Substitutions in a minibinder against a HAD-IA family hydrolase

The target was a HAD-IA family hydrolase from Actinomycetota.

Target sequence: MRNIRALVVDYGGVLTTPLQDAMVAFVTDIGLELQDFIRIALAPYAGGEDSLITDFETGRISEKEFSTAFALRLGDLTGKEIDPENLVARMFGGVRLEESMLEAVARVRAGGFKTALLSNSWGLDLYPKHRFAQLFDAVVISGEVGLRKPDRAIFDLLLEKLQVEPEACLFVDDHPAHLHAAAELGINTLLHVTPERSIAGLEAALDLDLSG

Starting minibinder sequence: GIRARLKDFADEQKKKFEAEGPNEEQRRKFEEALAELEKYVEEYRGKAEAEFKRRVAESGDEERARAIMENRVALALEYMFKIFDAVYRAIVQ

The two are predicted to dock like this:
Amino acid sequence: MRNIRALVVDYGGVLTTPLQDAMVAFVTDIGLELQDFIRIALAPYAGGEDSLITDFETGRISEKEFSTAFALRLGDLTGKEIDPENLVARMFGGVRLEESMLEAVARVRAGGFKTALLSNSWGLDLYPKHRFAQLFDAVVISGEVGLRKPDRAIFDLLLEKLQVEPEACLFVDDHPAHLHAAAELGINTLLHVTPERSIAGLEAALDLDLSG
Amino acid sequence: GIRARLKDFADEQKKKFEAEGPNEEQRRKFEEALAELEKYVEEYRGKAEAEFKRRVAESGDEERARAIMENRVALALEYMFKIFDAVYRAIVQ
């Protein structure tokens, strides 16, 4: 990972606390069996395409349309009537900003690297946008541009905005399919598992001291 | 391979779970969740093998195809196990 000039980070699960625990807490609260949650969460790895999610992430359907349809899907799985009101906010209610990662991004940018956010959105109102101008040279959010990870087009757009070659980028994401798609383009990747592991990986890849 | 890594993960989770002293309902939930994970990892194994064969056929470079797929598989399993870890924490709570 020599000659890196740009850092690209995901939002959910990278600049926030892990999404999985919040999602499990939500599905438990509404009475979904945990094996059904596993089925839903892992279905993409078995080759299932989920147009409801992709349409929502790209902004082709509204949050209201998504919530109505997804509540019905959850109702079918639970045998219960699921209230669609504020569903997305309820699903992510346990999610918090991961300040150590925001600080790491800020220090990377101060170190002379370009920085960007690349996020598949689940509602556009959940982003702390007031924090972004100080952290990022470019912000690409799937619902705002009509493109999503892992499709090549969103990475092409990001690279155009940053004006860097793929090999000069380091992309941090917690979702393997996104990392694989980026790697196919020659982008360097780092799997986010914990803030500590990512910060250590950034220090090594960028030759920086990110201890605060 | 994939099956060996799943077996190692499952064995580790079973040991950890029994040390928690689980009740009957927790056992049911754990067994059902683990079975679902195992089902999807096996389905993924089939998809990964098909993708490997497709890459070899397309490029003719088996060594490169294997290196790509080994990395892809490692990342996918780490994510699948992360999903299970979140479920596990909810079961033992």
């Amino acid at each position: 990972m020599r000659n890196i000039r740009a850092l690209v980070v995901d939002y959910g699960g990278v600049l926030t606390t892990p999404l999985q625990d919040a999602m499990v807490a939500f599905v438990t609260d509404i009475g979904l069996e945990l094996q059904d949650f596993i089925r839903i969460a892992l279905a993409p790895y078995a080759g299932g395409e989920d147009s409801l999610i992709t349409d929502f992430e790209t902004g082709r359907i509204s949050e209201k349309e998504f919530s109505t349809a997804f509540a019905l899907r959850l109702g079918d799985l639970t045998g219960k009537e699921i209230d669609p009101e504020n569903l997305v906010a309820r699903m992510f209610g346990g999610v918090r900003l991961e300040e150590s990662m925001l600080e790491a991004v800020a220090r990377v940018r101060a170190g002379g690297f370009k920085t960007a956010l690349l996020s598949n959105s689940w509602g556009l109102d959940l982003y702390p946008k007031h924090r972004f101008a100080q952290l990022f040279d470019a912000v690409v959010i799937s619902g705002e541009v009509g493109l999503r990870k892992p499709d090549r087009a969103i990475f092409d757009l990001l690279l155009e905005k940053l004006q860097v070659e793929p090999e000069a980028c380091l992309f941090v994401d917690d979702h393997p399919a996104h990392l694989h798609a980026a790697a196919e383009l020659g982008i360097n990747t780092l799997l986010h598992v914990t803030p500590e592991r990512s910060i250590a990986g950034l220090e090594a890849a960028l030759d920086l001291d990110l201890s605060g | 391979g994939i099956r060996a890594r799943l077996k190692d993960f499952a064995d580790e989770q079973k040991k950890k779970f029994e040390a928690e002293g689980p009740n009957e309902e927790q056992r049911r939930k754990f067994e059902e969740a683990l079975a679902e994970l195992e089902k999807y990892v096996e389905e993924y194994r089939g998809k990964a093998e098909a993708e490997f064969k497709r890459r070899v056929a397309e490029s003719g470079d088996e060594e490169r195809a294997r290196a790509i797929m080994e990395n892809r598989v490692a990342l996918a399993l780490e994510y699948m196990f992360k999903i299970f870890d979140a479920v596990y924490r909810a079961i033992v709570q």

All structures and binding outcomes below were predicted by computation, and none was measured.

Round 1 introduced E32A+E43K in the binder's second helix, and the modelled interaction got stronger. Glu32 had sat near the target's Glu33, and alanine removed that like-charge pairing while still touching target Gln35. Lys43 met target Ala46, as the glutamate had. Relief of repulsion was a plausible cause, although neither substitution was tested alone. Both entered the parent sequence, the running best on which each round was built.

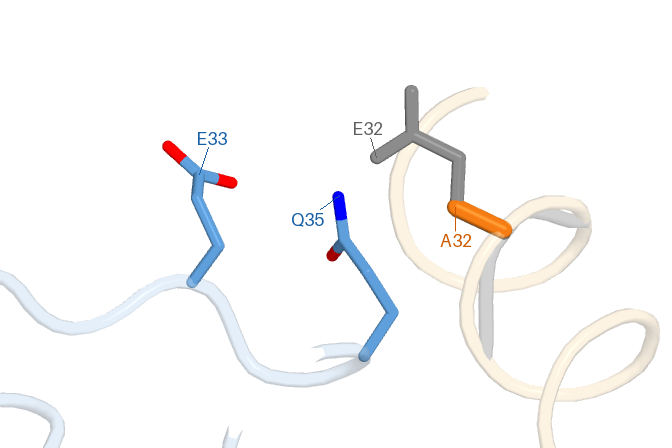
E32A beside target Glu33 and Gln35, with the old side chain in gray, the new one in orange and target residues in blue. In every panel, a dashed line is a polar contact in that particular model; the text follows the consensus of the predictions, so the two can differ.

In round 2, A76W+I91L in the third helix left predicted affinity about the same and was not kept. Trp76 reached beyond target Tyr45 to His175 and Pro176, while Leu91 preserved the contact with target Leu34. The binder's Tyr44 and Tyr79 lost their contacts with Tyr45, so the bulky ring may have merely traded one set of interactions for another.

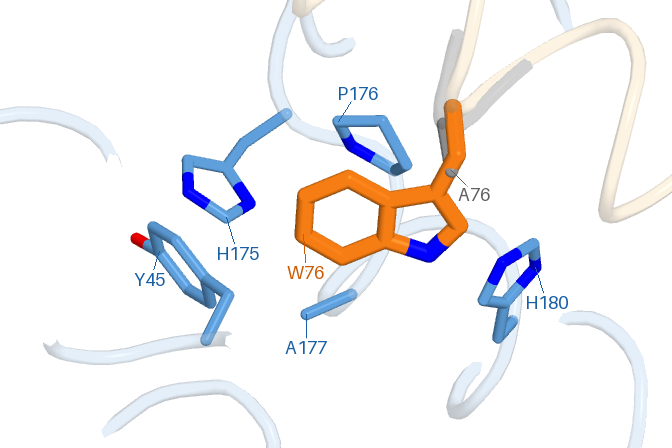
A76W with target Tyr45, His175, Pro176 and His180.

V87M, in round 3, was expected to reduce affinity sharply. Methionine met the same hydrophobic target residues as valine, namely Leu34, Phe37 and Ile38, so the contacts did not explain so large a loss. A compact, branched side chain may fit this patch better than a long, flexible one. Val87 stayed.

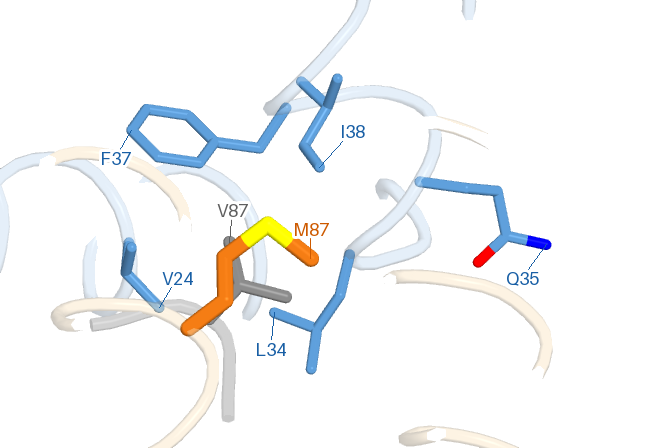
V87M with target Leu34, Phe37 and Ile38.

Round 4 tested A33L in the second helix, which was predicted to be very harmful and was dropped. Alanine had only grazed target Gln35 and Ile38. Leucine rested against Ile38, but the binder's Val87 lost that same partner and its Ala86 lost target Asp21. The extra bulk probably disturbed the fit of the third helix.

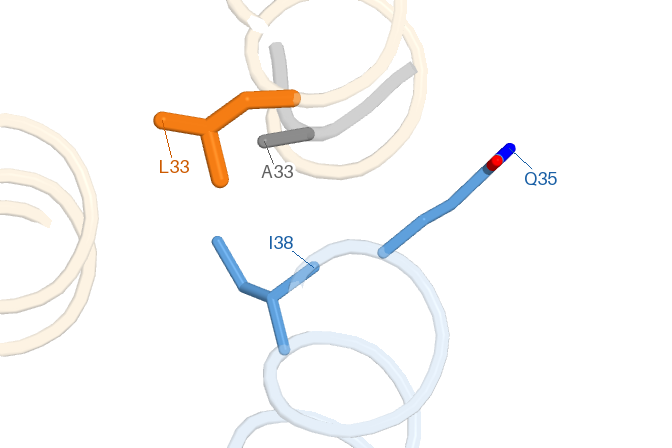
A33L next to target Gln35 and Ile38.

With E36Q in round 5, the modelled interaction was essentially unchanged. Glutamine still lay against target Gln35 and Ile38 but gave up the glutamate's packing and salt bridge with target Arg39. That charge pair therefore seemed to contribute little. The parent sequence kept Glu36.

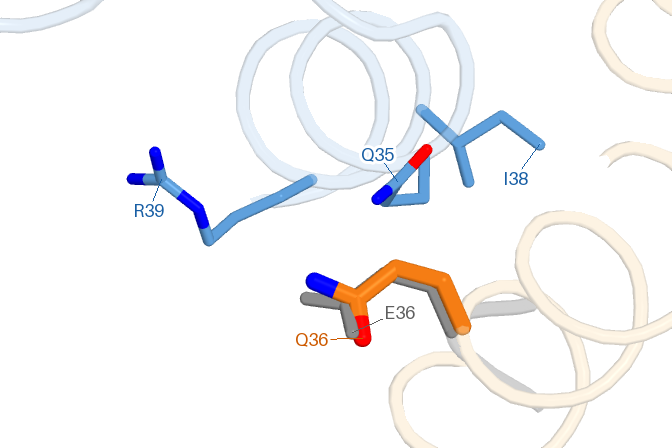
E36Q with target Gln35, Ile38 and Arg39.

Round 6 made K82R in the third helix, a substitution expected to enhance affinity. Lysine had touched target Gln20 and formed a salt bridge with target Asp174. Arginine instead hydrogen-bonded to the target backbone at Asp174 and His192. Its broad guanidinium group can donate hydrogen bonds in several directions, which may have suited this site better than a lone amine. Arg82 joined the parent sequence.

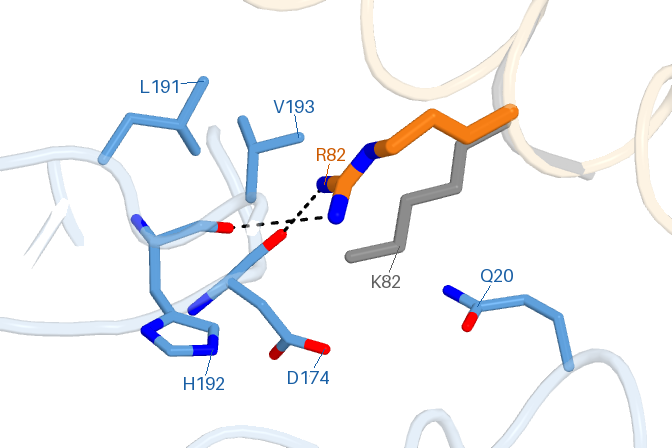
K82R among target Gln20, Asp174, His192 and Val193.

In round 7, F84I made the modelled interaction weaker and was discarded. Phe84, in the third helix, had only brushed target Ile38, whereas isoleucine made fuller contact with it. Elsewhere, the salt bridge from binder Arg28 to target Glu33 disappeared. The phenyl ring may have mattered more for supporting the binder's helices than for touching the target.

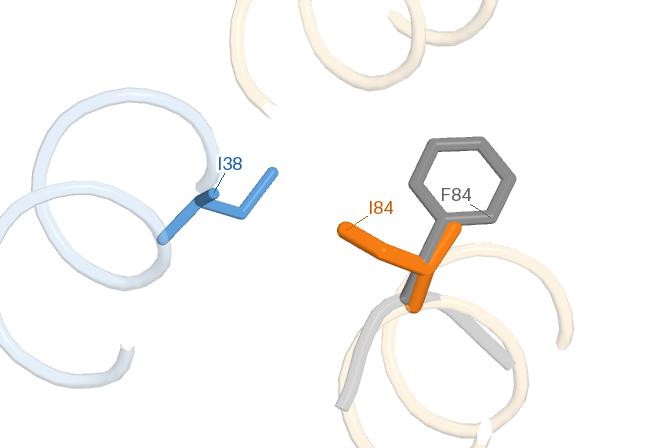
F84I beside target Ile38.

Round 8 tried F84V, which was also predicted to be harmful. Valine, like phenylalanine, hardly reached target Ile38, and the binder's Lys39 came close to the like-charged target Arg39. Both replacements at position 84 were smaller and beta-branched, consistent with a need for bulk or for a residue better suited to a helix. Phe84 remained.

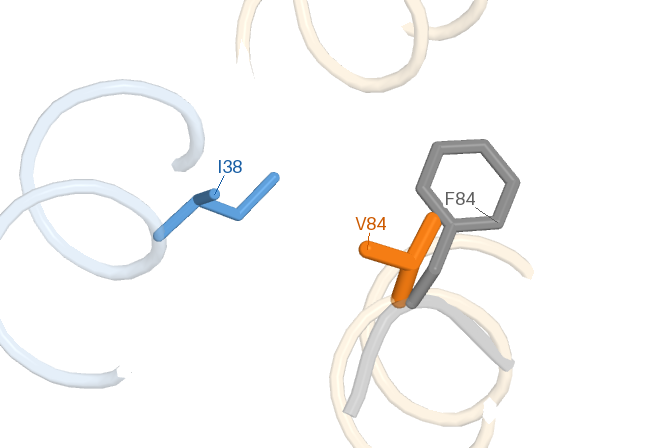
F84V beside target Ile38.

Round 9 combined E36H+K47W in the second helix, and the modelled interaction got much weaker. His36 kept target Gln35 and Ile38 but lost Arg39. Lys47 had touched target Gly47, whereas tryptophan found no stable partner. Since losing Arg39 had been tolerated in round 5, Trp47 was a reasonable suspect, but a poor fit of histidine could not be excluded. Neither was kept.

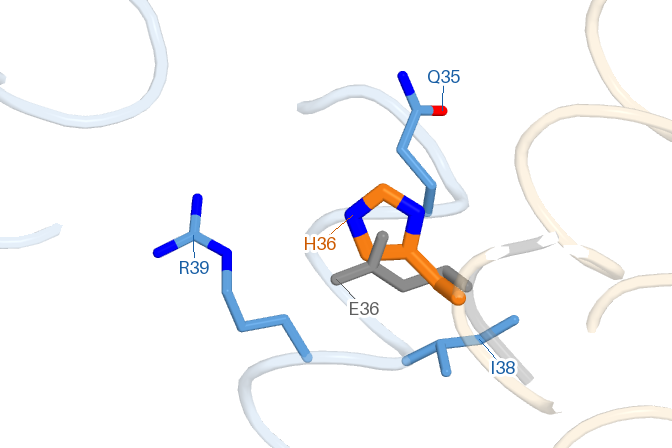
E36H with target Gln35, Ile38 and Arg39.

Y44F, in round 10, was predicted to be harmless but brought no gain. Either ring lay against target Tyr45, suggesting that the contact relied on the aromatic surface and had little need of the hydroxyl. The parent sequence retained Tyr44.

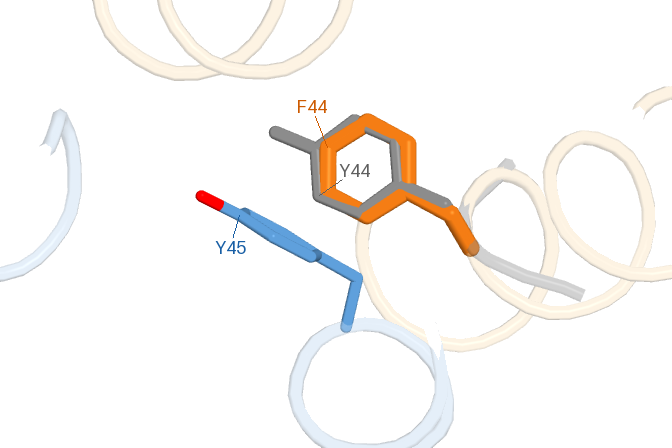
Y44F next to target Tyr45.

In round 11, K43A had no appreciable effect on predicted affinity, and Lys43 stayed. Alanine touched target Ala46 just as lysine did, so neither length nor positive charge seemed necessary here. This pointed indirectly to E32A as the more useful part of round 1.

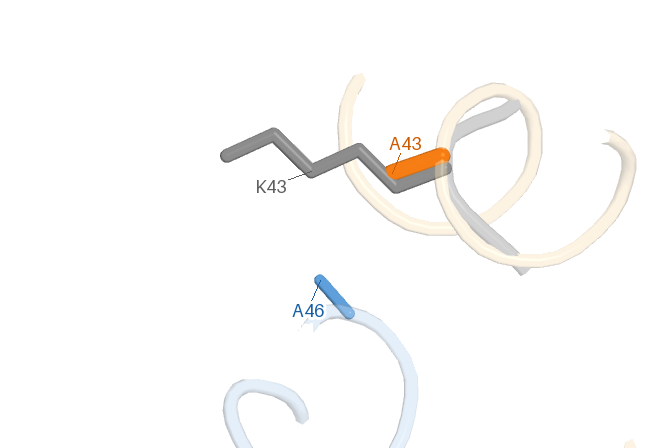
K43A next to target Ala46.

Round 12 tested A76W alone, and the modelled interaction was about as strong as before. Tryptophan added target His175, Pro176 and Ala177 to alanine's contact with Tyr45, but the binder's Tyr44 again parted from Tyr45. As in round 2, gains and losses may have cancelled, and the substitution was not adopted.

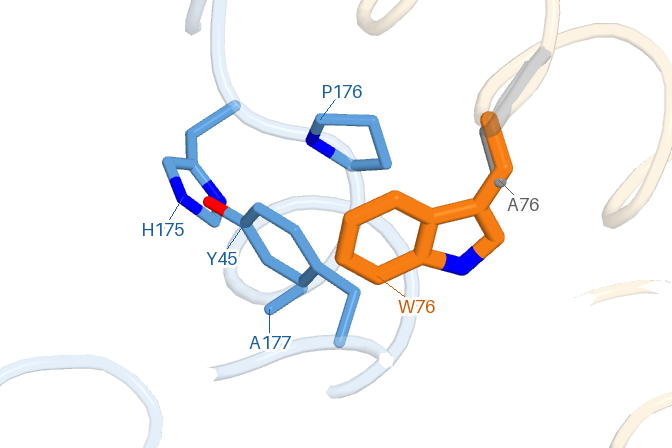
A76W with target Tyr45, His175, Pro176 and Ala177.

Round 13 brought Y40W+R55K to the second helix, with no real change expected in affinity. Trp40 covered the same target residues as tyrosine: Arg39, Leu42, Ala43 and Ala46. Lys55 scarcely reached target Glu184, with which arginine had formed a salt bridge. Unless opposing effects offset each other, either aromatic ring served and the bridge was dispensable. The parent sequence was left as it was.

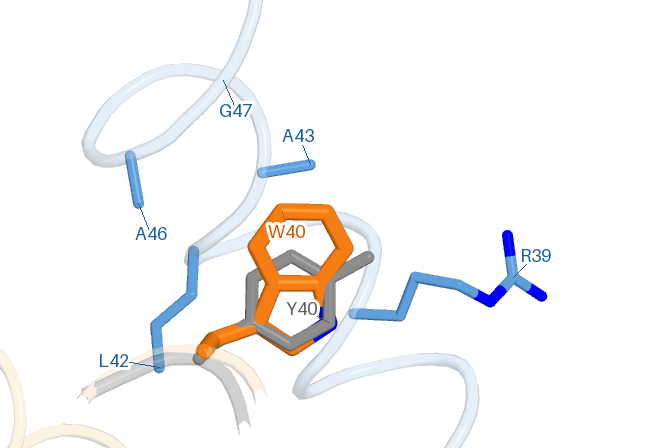
Y40W with target Arg39, Leu42, Ala43 and Ala46.

Y40L+Y79T, in round 14, was expected to reduce affinity and was set aside. Leu40 kept target Arg39 and Leu42 and picked up Ile38, but no longer reached Ala43 or Ala46. Thr79 still touched target Tyr45 and Pro176, though with a much smaller side chain, and binder Arg82 lost its hydrogen bond to target His192. Removing broad aromatic surfaces was a likely cause, but the cost could not be assigned to either position.

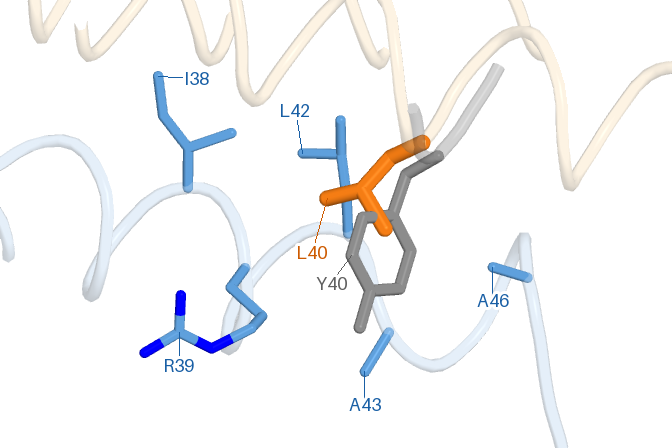
Y40L with target Ile38, Arg39, Leu42, Ala43 and Ala46.

Round 15 placed R89H near the end of the third helix, where it was predicted to be neutral. Arginine's salt bridge with target Asp21 was lost, and histidine made no lasting contact in its place. Surface salt bridges often add little because water competes for both charges, which may have applied here. Arg89 was retained.

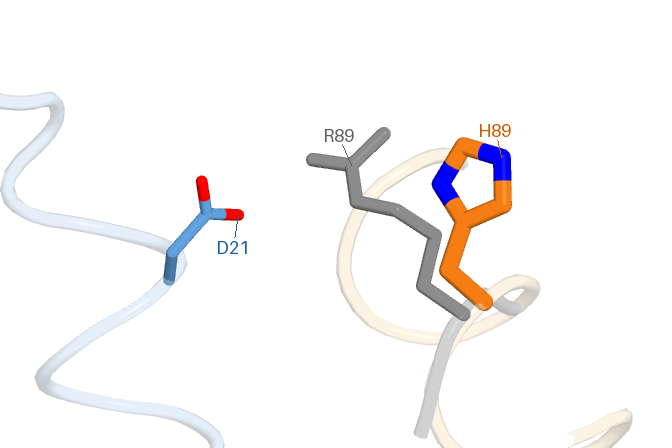
R89H with target Asp21.

In round 16, A76D was predicted to be helpful. Aspartate preserved alanine's contact with target Tyr45 and also reached target His180, forming a hydrogen bond with it. Binder Tyr79 gained target His175, while binder Ile83 lost target Gln20 and Leu42. Since tryptophan had brought no benefit at this position, a short polar partner for His180 seemed more valuable than added surface. Asp76 was carried forward.

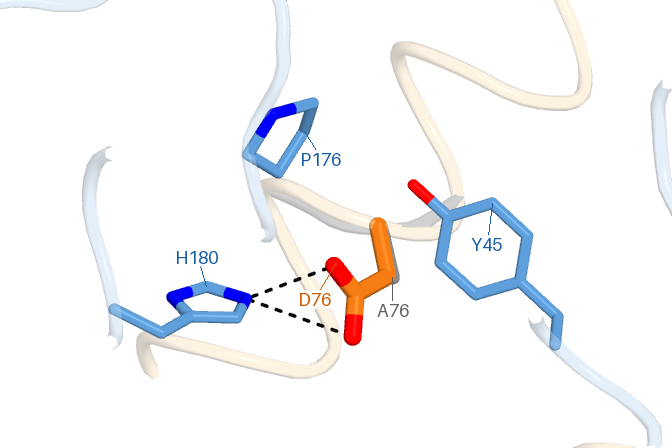
A76D with target Tyr45, Pro176 and His180.

The best design overall carried E32A+E43K+A76D+K82R. Its modelled interaction was much stronger than that of the starting minibinder, and its interface was predicted with confidence.

Final sequence: GIRARLKDFADEQKKKFEAEGPNEEQRRKFEAALAELEKYVEKYRGKAEAEFKRRVAESGDEERARAIMENRVALDLEYMFRIFDAVYRAIVQ

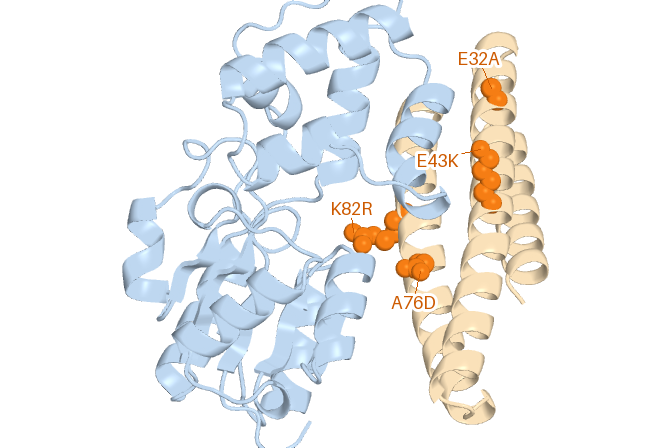
The whole final complex, with the target in pale blue, the binder in pale orange and the side chains that differ from the start as orange spheres.

Taken together, the predictions favored a binder whose second and third helices laid closely fitted nonpolar side chains along the target from Leu34 to Ala46. On the binder, that meant compact Val87 against the hydrophobic patch, small Ala33, bulky Phe84, and aromatic rings at positions 40, 44 and 79, although Tyr79 was changed only together with Tyr40 and position 44 was never tried without a ring. The favored polar residues were Arg82, hydrogen-bonding to the target backbone around His192, and Asp76, pairing with target His180. An uncharged residue at binder position 32, beside target Glu33, probably helped as well.

The predictions were largely indifferent to lysine versus alanine at binder position 43 and to the salt bridges from positions 36, 55 and 89. They disfavored methionine at 87, leucine at 33, smaller beta-branched residues at 84, and the combinations E36H+K47W and Y40L+Y79T.